Nanobody variants against a DUF2624 domain-containing protein

A binder at this site has to cover aromatic and aliphatic side chains on a mostly helical surface while accommodating the lysines and hydroxyl groups among them. The target is a DUF2624 domain-containing protein from Bacillaceae, possibly a single domain of it, and the binder is a nanobody (VHH). All structures and effects described here come from computational prediction, and none is measured.

Target sequence: MKILTMNIYQQIINQKLKTLTPDDLMKYGKQYDIYVSKQQATNVLKLIRKNKNINIFNPDEKNQLLREIARVTSPEVARKLNQLFIKFTS

Starting binder sequence: DVQLVESGGGLVQPGGSLRLSCAASGFTFHLGFMGWFRQAPGKEREFIGTILKIFNETWYAVSEKGRFTISRDNSKNTLYLQMNSLRPEDTAVYYCARIVVIAGGPVPTYWGQGTLVTVSS

Modelled complex:
């Protein structure tokens, strides 16, 4: 049960990240008070797709991705993303 | 205390419909991961579908072929499973679960007692 459920959620997240556009990312960000330019959204999606096997539920892997996102956006964007992740996974 | 209570099960003829409810309490309902599962006699508990609040989207096991729909009513702290075109192989105990993310990933941690659905002519 637990292994199957983890694989399903990982598959769902990976599939969603594969299909996101920069405009989608801006729209979802705006919904949660996270504002990025179209270029920043494009760069974030490049990072996500480069690391498509990343397990965002592993804290070390998540934190590494957030540091990379901070570099192409800002530390504030990365902090807000981490807070959002914690809010939705607690 | 986290509590999940399923209801709405019963006996239904093939081709019929049922709507299951999962009343939730003891946690911030609108922020959590929740999903529907079922267990047919003699089989392992299987995933039906889940709702991902961050994307406001639902995801279903491939085998359901669009017959089932998951929704939520945050004002009632209730998760729903609408089941249409029911078949005898849908006979099972249906469970809702709250999925908690731990270091090893998302785990269905809190379960309801289940509600029995019997599809029979």
């Amino acid at each position: 049960m637990k292994i199957l459920t983890m694989n399903i959620y990982q598959q769902i997240i990976n599939q969603k990240l594969k299909t996101l556009t920069p405009d989608d990312l801006m729209k979802y960000g705006k919904q949660y008070d996270i504002y990025v330019s179209k270029q920043q959204a494009t760069n974030v999606l490049k990072l996500i797709r480069k690391n498509k096997n990343i397990n965002i539920f592993n804290p070390d892997e998540k934190n590494q991705l957030l540091r990379e996102i901070a570099r192409v956006t800002s530390p504030e964007v990365a902090r807000k993303l981490n807070q959002l992740f914690i809010k939705f996974t607690s | 205390d986290v509590q999940l209570v399923e209801s709405g099960g019963g006996l239904v003829q093939p081709g019929g419909s049922l709507r299951l409810s999962c009343a939730a309490s003891g946690f911030t309902f609108h922020l959590g991961f929740m999903g529907w599962f079922r267990q047919a006699p003699g089989k392992e508990r299987e995933f039906i579908g889940t709702i991902l609040k961050i994307f406001n989207e639902t995801w279903y096991a491939v085998s359901e072929k669009g017959r089932f729909t998951i929704s939520r009513d945050n004002s009632k702290n209730t998760l729903y499973l609408q089941m249409n075109s029911l078949r005898p192989e849908d006979t099972a105990v249906y469970y809702c679960a709250r999925i908690v993310v731990i270091a090893g990933g998302p785990v269905p941690t809190y379960w309801g007692q289940g509600t029995l659905v019997t599809v029979s002519s």

Numbering is sequential along each chain and follows no antibody scheme. Substitutions are always in the binder. Each step modifies the running best, initially the starting design, and is compared with it.

1. F33T+I54W alters CDR1 and CDR2. Binder F33 lies against target Y9, F57 and T89, while binder I54 touches target Y32, L84 and F88 and hydrogen-bonds to that tyrosine through its backbone. The variant ranks far lower and has no reliable modelled pose. Removing one aromatic ring may leave a gap and adding another may cause crowding, but the effects cannot be separated.

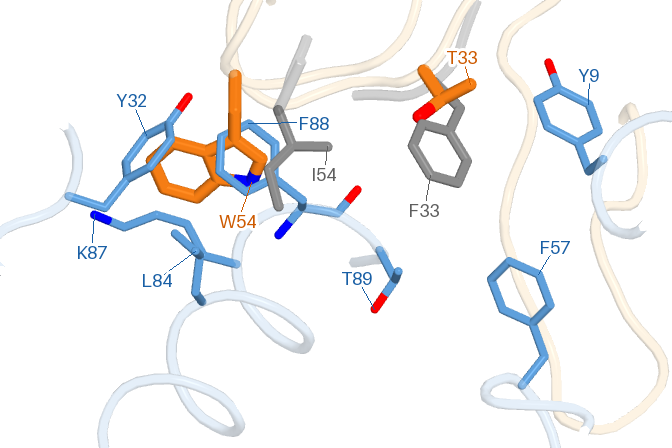
F33T+I54W near target Y9, Y32, F57 and F88, with old side chains in gray, new ones in orange and target residues in blue. Each close-up shows one of several predicted models, with close polar atoms joined by dashes; the description keeps to bonds found in a majority of the models.

2. I54L+P106L replaces binder I54, beside target Y32, L84 and F88, and the CDR3 proline that rests on target M6, Y9 and F57. Predicted affinity is lower. The binder cannot be placed with confidence, so the contacts do not reveal which leucine is responsible.

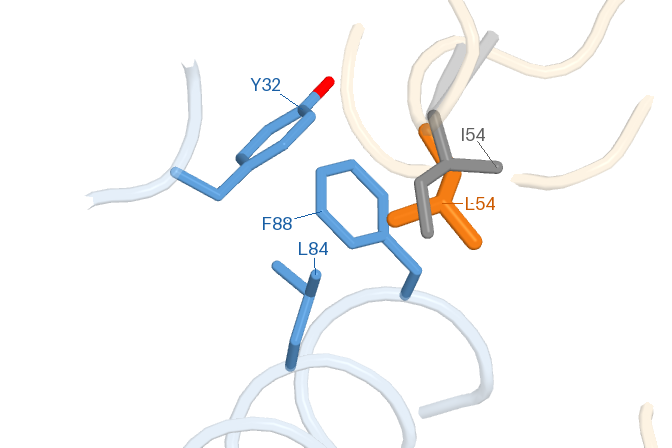
I54L beside target Y32, L84 and F88.

3. V101L+G105F enlarges two CDR3 residues. Binder V101 contacts target F57 and T89, and binder G105 grazes target M6 and F57. The pair is predicted to be severely damaging. No dependable pose emerges, and one possible reason is that the loop cannot accommodate the combined bulk.

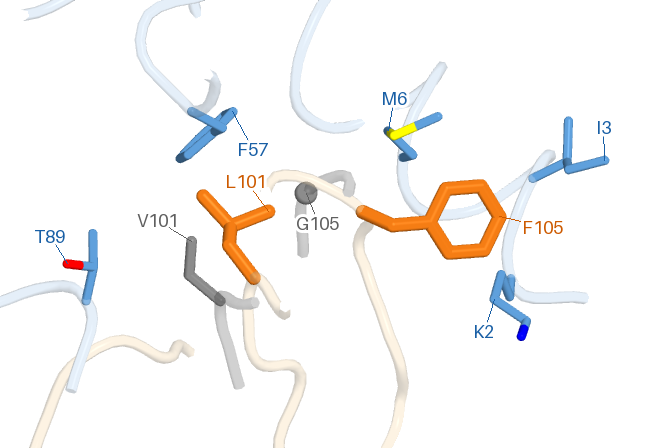
V101L+G105F with target K2, M6, F57 and T89.

4. F29N puts a small amide in place of a CDR1 phenylalanine that has no stable target contact. It is expected to enhance affinity greatly and becomes the running best. Binder N29 meets target K87, while binder L31 and V100 gain contacts with target Y32 and S90, respectively. A polar group plausibly suits the neighbourhood of a lysine better than a hydrophobic one, and the additional contacts suggest that the loops settle differently.

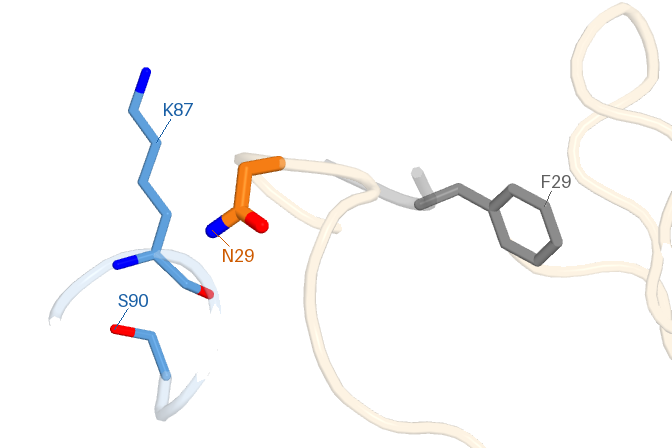
F29N with target K87 and S90.

5. G32L adds a side chain to a CDR1 glycine that only brushes target K87, F88 and S90. The variant comes out far behind in the prediction. Binder L32 reaches target F88, but binder L31 loses target Y32, K87 and F88. The added side chain probably displaces the adjoining part of the loop.

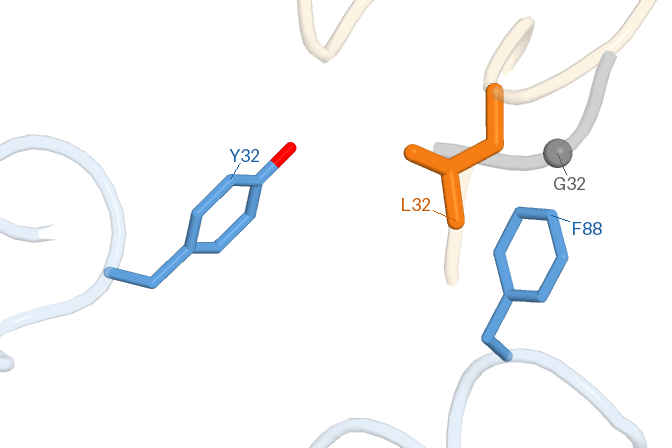
G32L near target Y32 and F88.

6. G104S changes a CDR3 glycine in marginal contact with target M6. Predicted affinity is essentially unchanged, and the substitution is not carried forward. The serine makes no lasting target contact, consistent with a peripheral position.

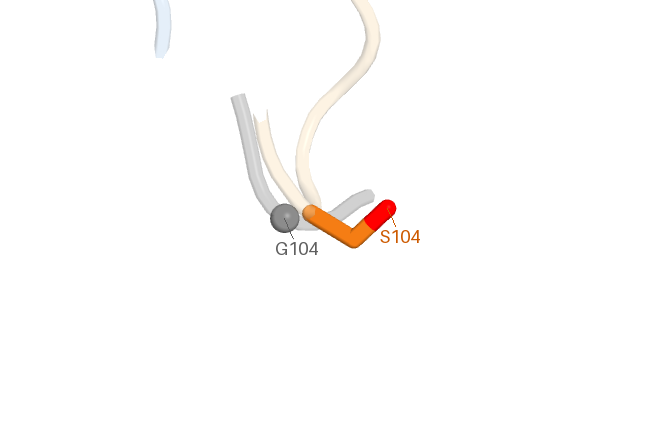
G104S, with no target residue close enough to be drawn.

7. I54T introduces a hydroxyl where the CDR2 isoleucine sits among target Y32, L84 and F88. It is expected to reduce affinity sharply. The resulting pose is uncertain, but threonine is shorter and more polar, so it likely covers this hydrophobic patch poorly.

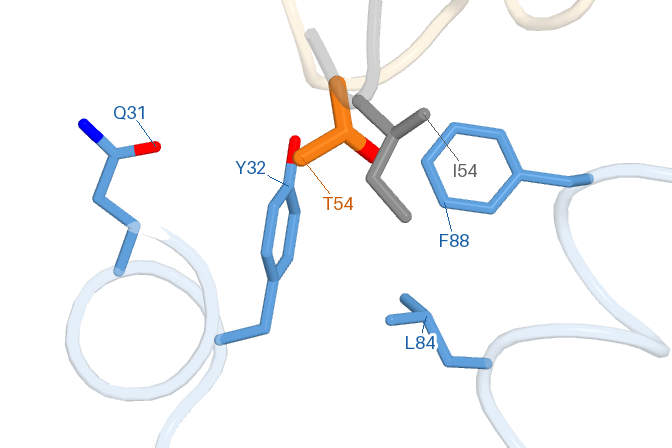
I54T among target Q31, Y32, L84 and F88.

8. V101Y places an aromatic ring at the CDR3 position touching target F57 and T89, where the backbone also hydrogen-bonds to that of T89. The variant ranks lower. The tyrosine keeps these interactions, and binder F47 gains a contact with target Y9, so the contacts do not explain the decline.

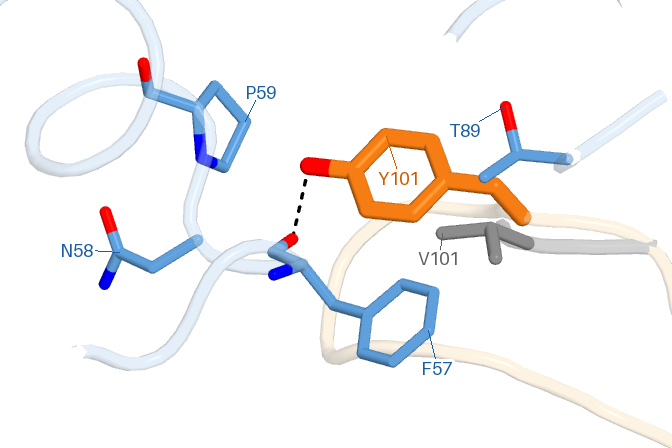
V101Y with target F57, N58, P59 and T89.

9. T50Y+F55I changes two CDR2 residues. Binder T50 touches and hydrogen-bonds to target Y9, and binder F55 lies against target K16 and Y28. Predicted affinity is much lower, and the complex has no well-defined arrangement. Tyrosine may be too large to reproduce the threonine's hydrogen bond, or isoleucine may cover less surface than the ring it replaces.

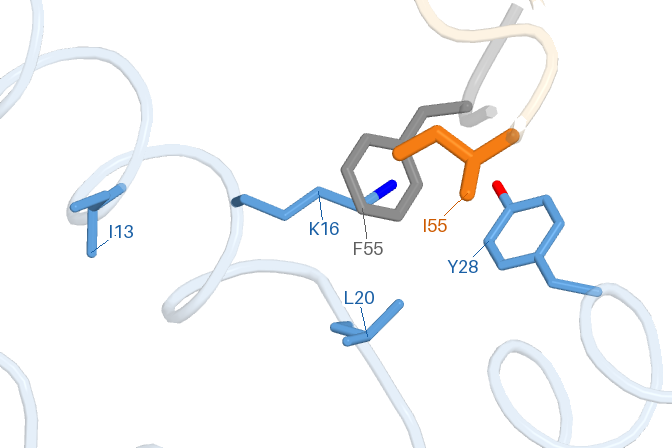
F55I near target I13, K16, L20 and Y28.

10. L31Q replaces the CDR1 leucine contacting target Y32, K87 and F88. It is predicted to be tolerated, with no clear gain, and the running best stands. Glutamine retains target K87 and F88, although binder N29 loses its contact with the lysine. New contacts from binder F33 to target T89 and from binder W59 to target Q15 may compensate.

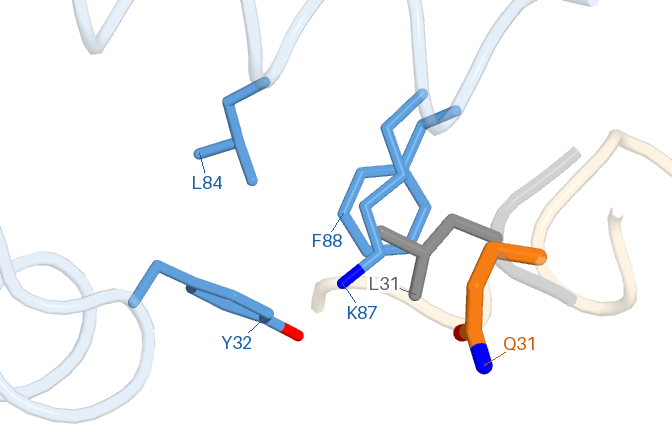
L31Q with target Y32, L84, K87 and F88.

11. K53G+P106R removes a CDR2 lysine that skims target Y32 and replaces the CDR3 proline on target M6, Y9 and F57. The pair comes out ahead in the prediction and joins F29N in the running best. Binder G53 lightly touches target Y32 and F88, binder R106 has no persistent partner, and binder I54 regains its backbone hydrogen bond to target Y32. Glycine may give CDR2 the freedom to form that bond, though neither substitution is tested alone.

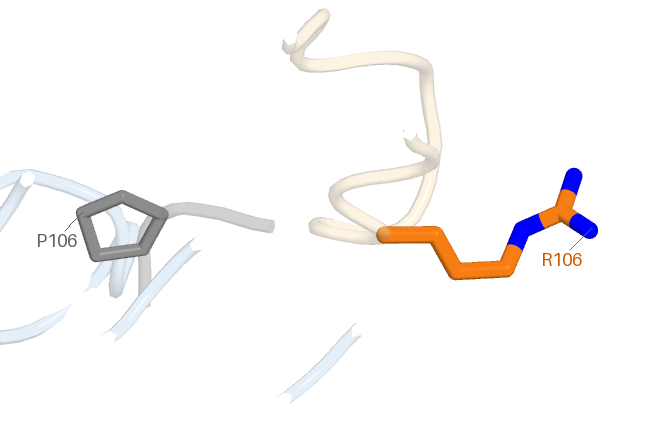
P106R, with no target residue near enough to be shown.

12. L31I+I54L exchanges two side chains for their isomers. Binder L31 touches target F88, and binder I54 touches target Y32 and F88. The variant ranks about level and is not retained. Binder I31 has no stable contact, whereas binder L54 keeps both partners and the backbone hydrogen bond and adds target L84. The changes may offset each other, or both may matter little.

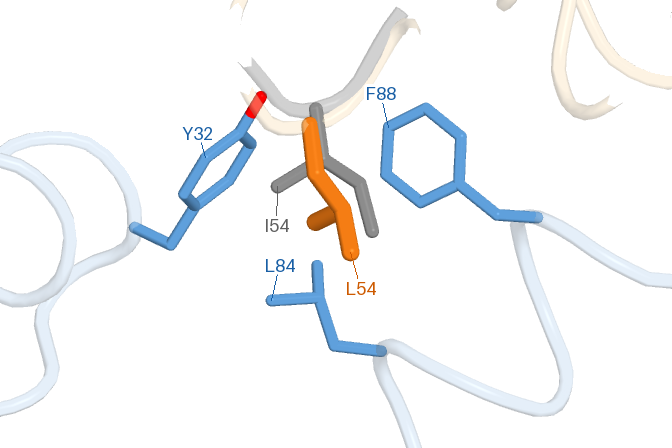
I54L with target Y32, L84 and F88.

13. N29L+L31T alters CDR1, where binder N29 now grazes target K87 and binder L31 rests on target F88. The combination is predicted to be strongly damaging. Binder L29 finds no steady partner, and binder T31 contacts target K87 instead of F88. A penalty for hydrophobic residues at binder position 29 would agree with step 4, but the threonine may also contribute.

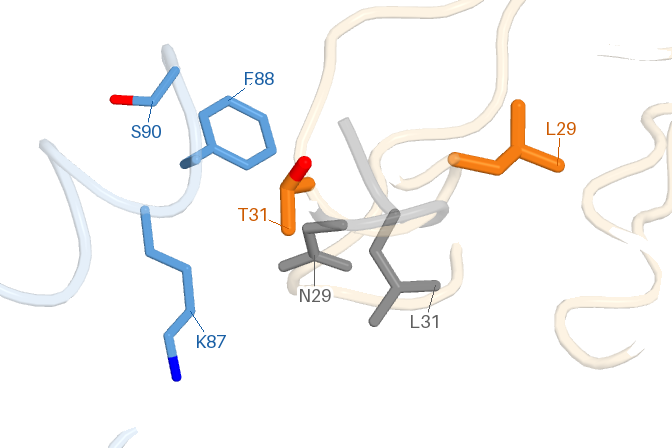
N29L+L31T near target K87, F88 and S90.

14. I99L+P108Y modifies CDR3, where binder I99 touches target Y9 and binder P108 now lacks a stable contact. The pair is predicted to be advantageous and enters the running best. Binder L99 spans target T5, M6, Y9 and F57, while binder Y108 makes no consistent contact. Leucine branches farther from the backbone and may fit this patch better, although an indirect effect of the tyrosine remains possible.

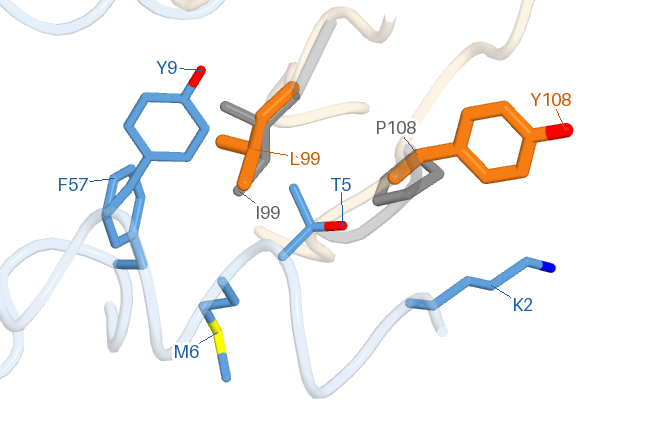
I99L+P108Y with target K2, T5, M6, Y9 and F57.

15. G32F puts a ring on the CDR1 glycine that lightly touches target F88. Predicted affinity is lower. Binder F32 contacts target F88, and the backbone of binder F33 gains a hydrogen bond to target Y9. However, binder L31 leaves target F88, and binder I54 loses its hydrogen bond to target Y32. As in step 5, a side chain here appears to disturb its neighbours.

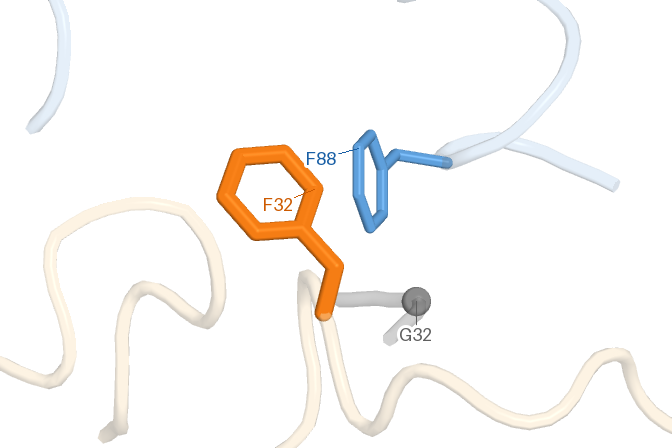
G32F beside target F88.

16. G32D+T109S changes the same glycine at the edge of target F88, along with a CDR3 threonine that touches target T5. The variant comes out behind in the prediction. Binder S109 contacts target K2 and T5, hydrogen-bonding to the latter, and binder D32 meets target F88. Meanwhile, binder L31 loses target F88, and binder I54 loses its packing against target Y32 and L84. The resemblance to the other G32 substitutions points to the aspartate, without isolating it.

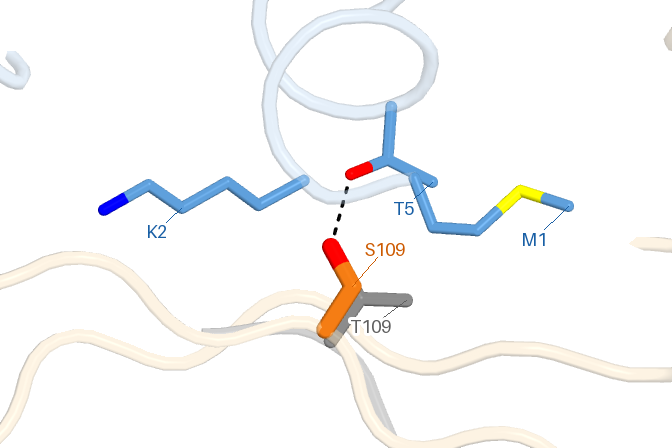
T109S with target M1, K2 and T5.

The best design overall comes from step 14 and carries F29N+K53G+I99L+P106R+P108Y. It ranks far higher than the start, and its interface is predicted with confidence.

Final binder sequence: DVQLVESGGGLVQPGGSLRLSCAASGFTNHLGFMGWFRQAPGKEREFIGTILGIFNETWYAVSEKGRFTISRDNSKNTLYLQMNSLRPEDTAVYYCARLVVIAGGRVYTYWGQGTLVTVSS

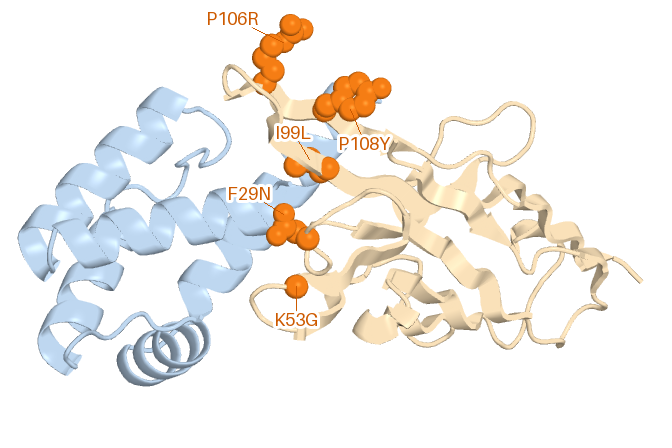
The final complex, with the target in pale blue, the binder in pale orange and side chains that differ from the start as orange spheres.

The predictions favor closely fitted nonpolar side chains over two target patches. Binder F33 and L99 cover target Y9 and F57, and binder I54 covers target Y32, L84 and F88, where leucine also appears acceptable. Aromatic binder residues F37, F47, F55 and W59 extend the interface along target I8, I12 and K16. Polar links include a hydrogen bond from the small binder T50 to target Y9, a salt bridge from binder E57 to target K16, and backbone hydrogen bonds from binder I54 and V101.

Within the binder, the predictions also favor a small polar residue at 29, glycine at 32 and compact valine at 101, while G53 with R106 and L99 with Y108 are supported only as pairs. They argue against a large hydrophobic residue at 29, a side chain at 32, a small polar residue at 54 and extra bulk at 101, even where such a change adds a contact.